Mutating a minibinder against a bacterial DUF1330 protein

The target was a DUF1330 domain-containing protein from bacteria.

Target sequence: MTAYAILQADITDLDRYESYKPLAAASVAEYGGSYLLRGGDVVSLEGSPPRSRTVILEFESMDAAKRWYESASYSEARPIRQSASEGSLYLVEA

Starting binder sequence: SEEELRRVEEHMKDKDKRAYRMITEEYGITEEDEIEEAAAAVIVAQRNLKRAFLAGLISAEEAMRRMDELLEPKIFERNYAEFKRKMSQ

This is the structural model for those sequences.
Amino acid sequence: MTAYAILQADITDLDRYESYKPLAAASVAEYGGSYLLRGGDVVSLEGSPPRSRTVILEFESMDAAKRWYESASYSEARPIRQSASEGSLYLVEA
Amino acid sequence: SEEELRRVEEHMKDKDKRAYRMITEEYGITEEDEIEEAAAAVIVAQRNLKRAFLAGLISAEEAMRRMDELLEPKIFERNYAEFKRKMSQ
Repeated sequence: MTAYAILQADITDLDRYESYKPLAAASVAEYGGSYLLRGGDVVSLEGSPPRSRTVILEFESMDAAKRWYESASYSEARPIRQSASEGSLYLVEA
Repeated sequence: SEEELRRVEEHMKDKDKRAYRMITEEYGITEEDEIEEAAAAVIVAQRNLKRAFLAGLISAEEAMRRMDELLEPKIFERNYAEFKRKMSQ
């Protein structure tokens, strides 16, 4: 089943976050993922306001998405994202 | 060896900073998503060279020399085009 990785974040250090983006994109390409949504204007309709940045990745399976997240490639990027933003990253199976 | 691996990895980090400058200043790529994709293409190529070194196919010195070459215009353009093609599938 297709799996999605969903990042919802508020960026707290723009320069550090910019350095994270290409490392993340490289890891996505290496593990067969693709970007469905890569940050765009967010419009709040109901409930608590969402975080300002949303990224959605698509992987062929939940296992592939987990391999990506746990990969050495993404592990180099992850602490940069975590130090430069606040939010969540989670997987959803279609 | 472990010391050779450490040298290769430090070389890769040096090239990341240089790649960003080349992408924006010499190749004139200014759109944020394109800068990200161009930088990612260089990173993927560097990681492929590291894997070749770890597999014994090239020496550490050869891997680092070829990492330096990744910013040459024809090599950069080829790798960037290939990366974009993969991401659009």

Every structure and binding outcome here came from prediction, not measurement.

The first variant carried V44L/R47W in binder helix 2. In the starting design, which served as the initial reference, V44 touched target A26 and E30, while R47 formed salt bridges with target E30 and E76 and a hydrogen bond to S73. The variant was predicted to bind more strongly and became the reference. L44 touched only E30, and W47 lay against target L23, A26, S27 and S73. Covering this helical patch with an indole ring may have outweighed the lost salt bridges, although neither mutation was tested alone.

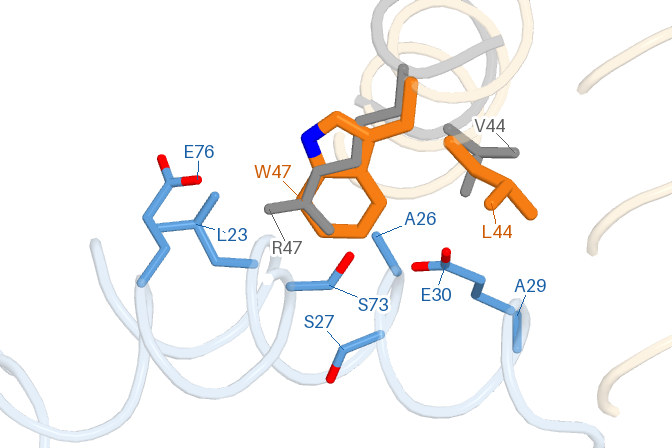
V44L/R47W near target L23, A26, S27, A29, E30, S73 and E76, with old side chains in gray, new ones in orange and target residues in blue. The close-ups each come from a single predicted structure, whose polar contacts are dashed; the discussion ignores those that don't recur across predictions.

A40M lengthened a helix 2 side chain that sat against target P22, A25 and A26. Given this mutation, the binder was expected to bind far worse, and the reference was kept. The variant could not be placed reliably on the target. Alanine lets helices approach closely, and there was probably no room for methionine between them.

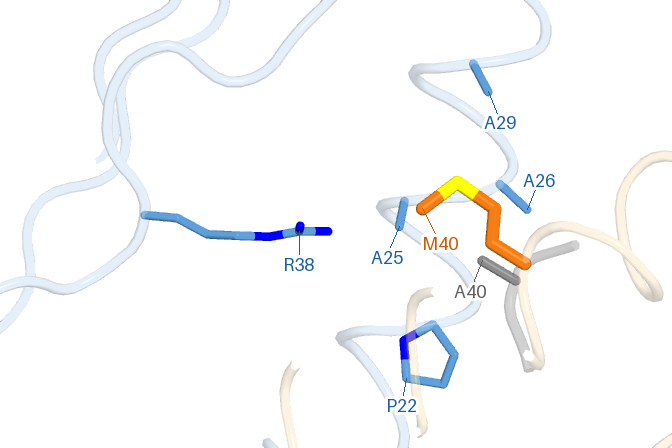
A40M laid onto the reference pose, with target P22, A25, A26, A29 and R38.

I43L/M87L altered two hydrophobic binder residues: I43 in helix 2 touched target P22, L23 and A26, and M87 in helix 4 touched target A29 and Y35. The pair yielded a far looser predicted binder and was dropped. No dependable model of the complex emerged. Since leucine preserves hydrophobicity, side-chain shape presumably mattered at one or both positions.

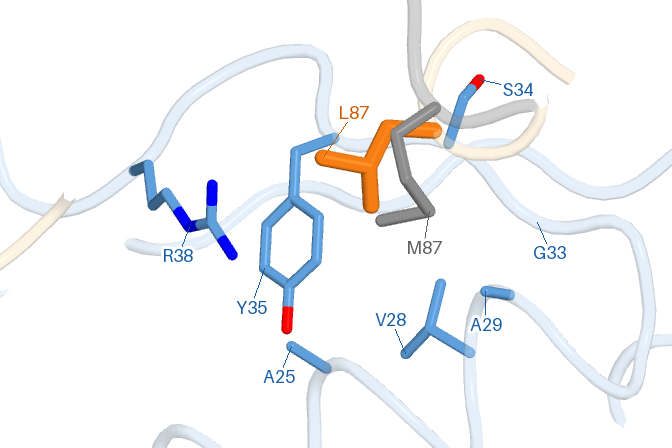
M87L laid onto the reference pose, with target A25, V28, A29, G33, S34, Y35 and R38.

L57E put a negative charge in a binder loop, where leucine had made no consistent contact with the target. The mutation was predicted to leave complex formation essentially unaffected and was not retained. Glutamate made no lasting contact either, which probably explains the tolerance.

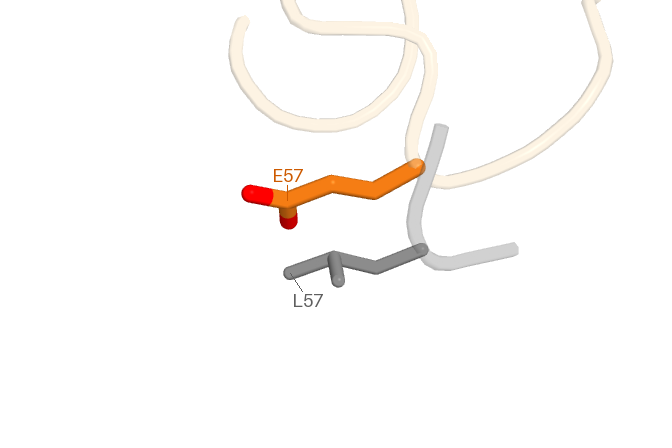
L57E, with no target residue close enough to be drawn.

E37D shortened a helix 2 acid that formed a salt bridge with R38, on a target strand. According to the prediction, this variant bound far better, and it became the reference. D37 kept the bridge, while binder D33 now lay against R38 and formed another. Binder E36 also came near the like charge of target E18. The shorter side chain may have let several acids gather around the arginine, outweighing that repulsion.

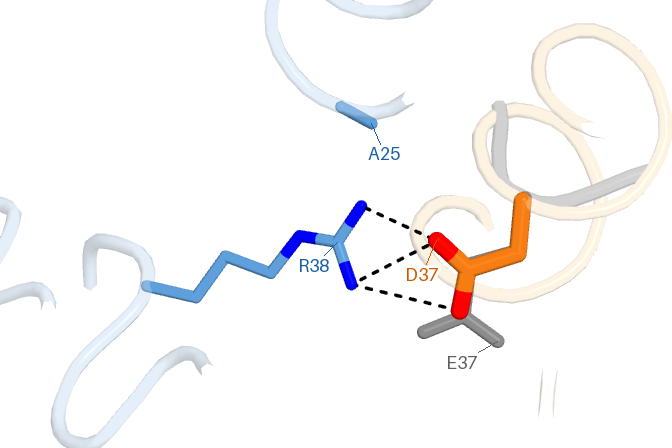
E37D with target A25 and R38.

E36Q/L44Y changed two helix 2 residues. E36 had formed salt bridges with target K21 and R38 while lying near E18, and L44 had touched target E30. In the computed assessment, the variant bound less strongly than the reference and was set aside. Q36 still touched K21 and Y44 still touched E30, but both bridges from position 36 were gone. Loss of the charge was a plausible cause, though the tyrosine could have contributed.

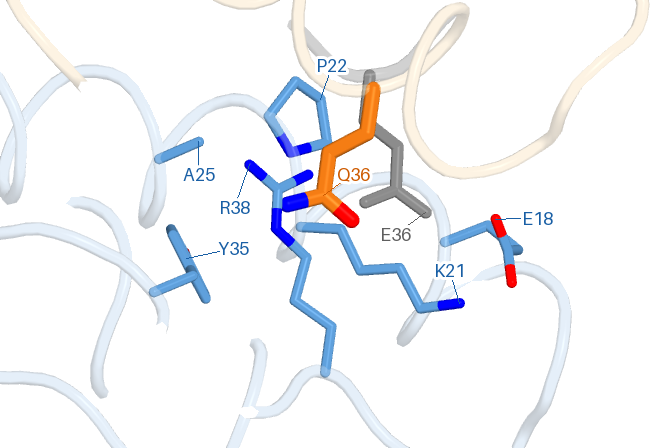
E36Q with target E18, K21, P22, A25, Y35 and R38.

E36M replaced the same partner of target K21 and R38, this time alone. With methionine there, the binder was expected to bind worse, so glutamate stayed. M36 touched target K21 and P22 but could form no salt bridge, and binder D33 lost its hold on R38. Both neutral replacements suggested that attraction to the target's basic residues was worth more than relief from E18.

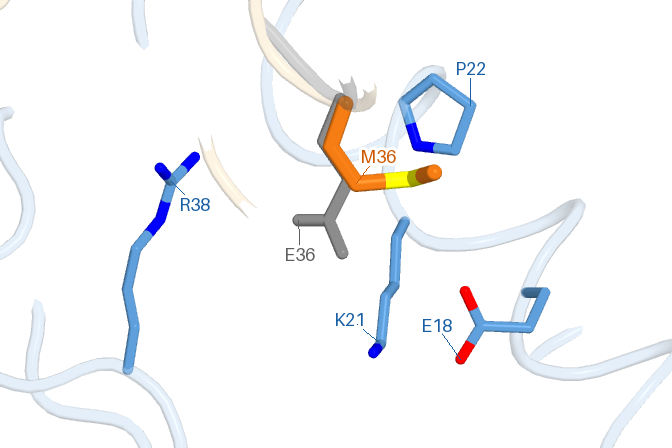
E36M with target E18, K21, P22 and R38.

F83N put a small amide in binder helix 4, where the phenyl ring had covered target A25, A26 and A29. It yielded a much looser binder in the prediction and was rejected. N83 only grazed A29, and contacts from binder A40 to target P22 and binder M87 to target V28 disappeared. The three alanines offer a shallow nonpolar surface, for which asparagine was probably too small and too polar.

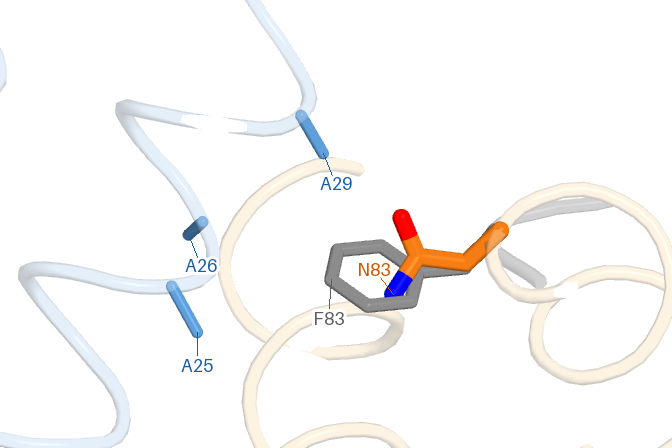
F83N with target A25, A26 and A29.

F83H offered a different ring to the same three target alanines. It was predicted to disfavor complex formation strongly, and phenylalanine remained. H83 merely brushed A25 and A29, and the same two contacts elsewhere were lost. Aromatic character alone seemed insufficient when the ring was smaller and more polar.

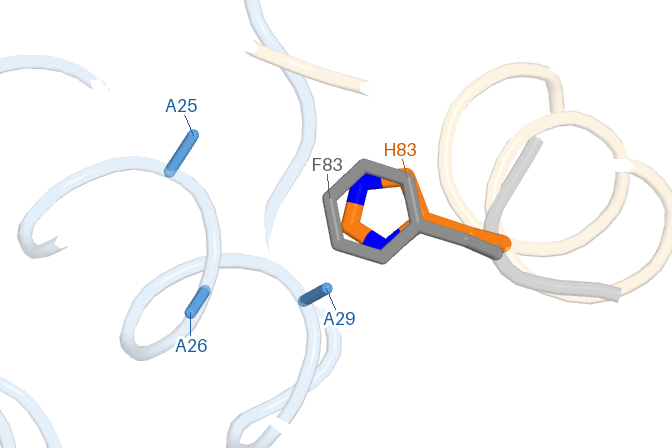
F83H with target A25, A26 and A29.

A40S/Q89M changed the binder alanine facing target P22, A25 and A26, together with the C-terminal glutamine, which lightly touched target S34. The prediction had this variant binding far worse, and it was discarded. S40 kept all three neighbors and added a hydrogen bond to the P22 backbone, while M89 made no persistent contact. Salt bridges from binder D33 to target R38 and binder E36 to target K21 were lost. Burying a hydroxyl in a tight nonpolar site may have cost more than the hydrogen bond returned, but the serine was not tested separately.

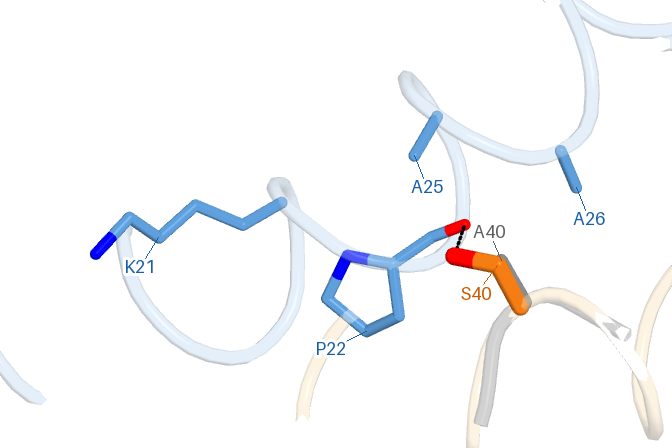
A40S with target K21, P22, A25 and A26.

E32D shortened a helix 2 acid that paired with target K21 and lay near target E18. The variant was computed to bind about as strongly as the reference, which stayed in place. D32 no longer engaged the target, and binder E36 also lost both its bridge to K21 and its proximity to E18. Attraction and repulsion may have roughly cancelled here, suggesting that R38 was the more valuable partner of E36.

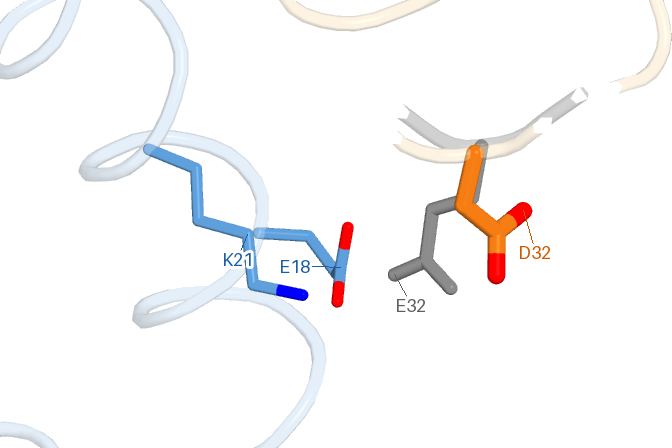
E32D with target E18 and K21.

A39Q enlarged a helix 2 residue that touched only target P22. Given glutamine, the binder was expected to bind better, and this variant became the reference. Q39 still rested on P22 and gained no new partner, so the contacts did not explain the improvement. The longer side chain may simply have covered more of the proline ring.

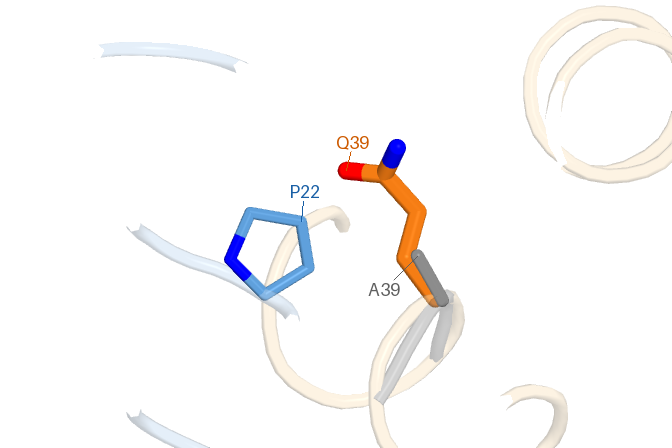
A39Q with target P22.

K86M removed a positive charge from binder helix 4, where lysine had only skimmed target A29. The mutation yielded a far weaker predicted binder and was not kept. M86 made no regular contact with the target, and the bridge from binder D33 to target R38 was lost. The lysine's own contact could hardly explain so large an effect, which may have arisen indirectly through charge balance or a shifted pose.

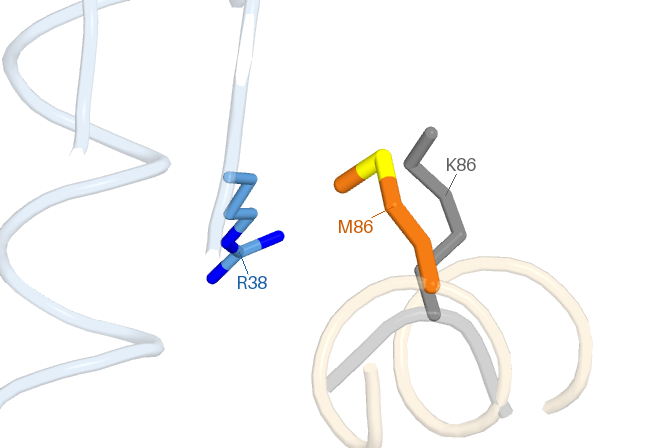
K86M with target R38, the reference binder laid onto the variant's pose.

W47Q/F83W replaced two aromatic binder residues. W47 had covered target L23, A26, S27 and S73, while F83 touched target A25 and A29 in this reference. Together the mutations were predicted to disfavor complex formation greatly, and neither was carried forward. Q47 scarcely reached target A26 and E30, W83 had no stable contact, and binder M87 lost target V28 and Y35. Nonpolar packing appeared to have loosened along both binder helices.

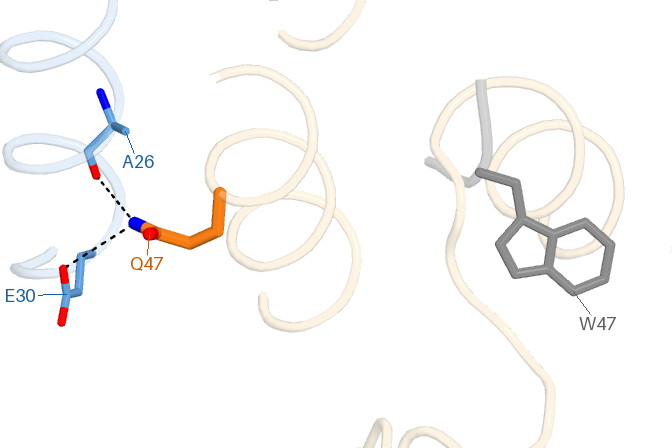
W47Q with target A26 and E30, the reference binder laid onto the variant's pose.

K15V changed a lysine in binder helix 1 that had no sustained contact with the target. According to the prediction, the variant bound better, and it became the reference. V15 did not engage the target either, so the contacts offered no explanation. An indirect effect on the binder's own fold was possible.

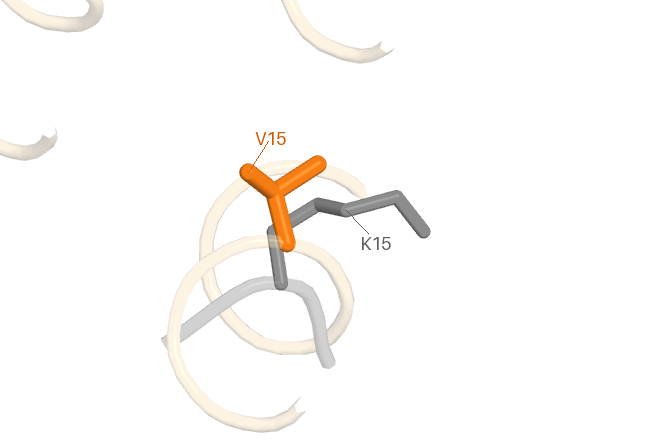
K15V, with no target residue close enough to be drawn.

F83W was then made alone, enlarging the binder ring that lay over target A25, A26 and A29. In the model, the variant bound less strongly than the reference, and it was not adopted. W83 reached all three alanines, but binder M87 lost its contact with target V28. The bulkier ring may have disturbed the neighboring methionine. Of the four side chains compared at position 83, phenylalanine seemed to balance size and hydrophobicity best.

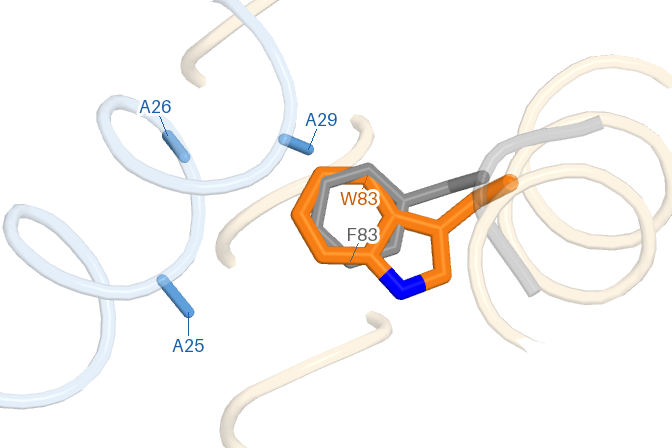
F83W with target A25, A26 and A29.

D37W/I43Y put two aromatic residues into binder helix 2, where D37 had paired with target R38 and I43 had touched target P22, L23 and A26. With both mutations, the binder was expected to bind far worse, and the reference stood. W37 lay against R38 without a salt bridge. Y43 kept only L23 of its former neighbors and hydrogen-bonded to target E76, while binder W47 traded target L23 for A72. The lost charge, the rearranged packing or both could have been responsible.

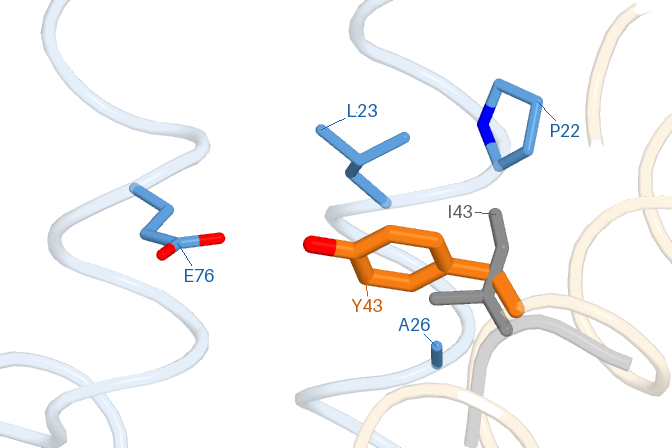
I43Y with target P22, L23, A26 and E76.

A40W placed the largest side chain where binder A40 touched target A25 and A26 in the current reference. It yielded a far looser predicted binder, and alanine was retained. No trustworthy bound arrangement was found. As with methionine, the added bulk probably held the binder and target helices apart.

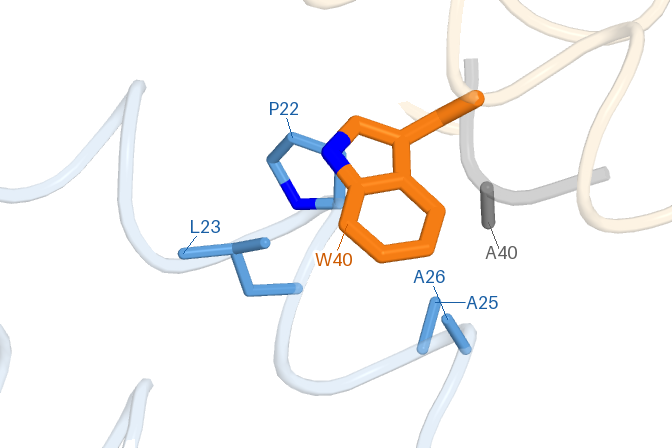
A40W laid onto the reference pose, with target P22, L23, A25 and A26.

The best design of the series carried K15V/E37D/A39Q/V44L/R47W. It was predicted to bind far better than the starting design, and its interface was modelled with confidence.

Final binder sequence: SEEELRRVEEHMKDVDKRAYRMITEEYGITEEDEIEDAQAAVILAQWNLKRAFLAGLISAEEAMRRMDELLEPKIFERNYAEFKRKMSQ

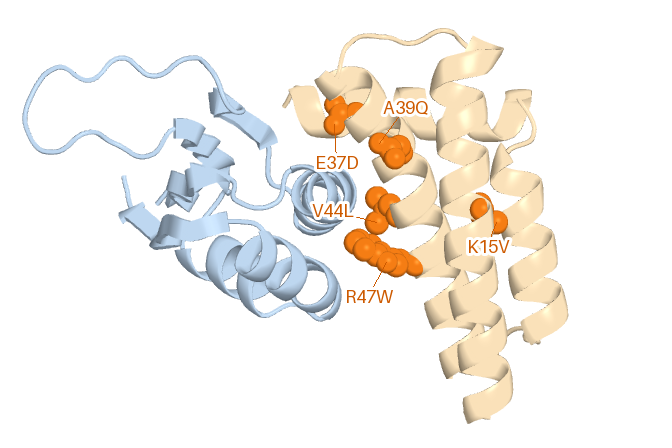
The final complex, with the target in pale blue, the binder in pale orange and side chains that differ from the start as orange spheres.

Against this target, the predictions favored a close nonpolar fit of binder helices 2 and 4 to the alanine-rich surface from target P22 to A29. Binder position 40 did best as alanine, with I43 beside it over target P22, L23 and A26. Position 83 favored phenylalanine over the target alanines, while binder M87 reached target V28, A29 and Y35. Binder L44 and W47 were favored as a pair, and in the final model W47 also hydrogen-bonded to target E76. The evidence for positions 43, 44, 47 and 87 came only from double mutants.

Around this core, the predictions favored binder acids D33, E36 and D37 gathered at target R38, with aspartate much preferred to glutamate at position 37. Binder R51, never varied, paired with target E30. Glutamine at binder position 39, valine at 15 and lysine at 86 were also preferred, for reasons the contacts left unclear. The changes to avoid, by these predictions, were added bulk at position 40, a polar or oversized replacement for F83, and loss of the negative charges facing target R38.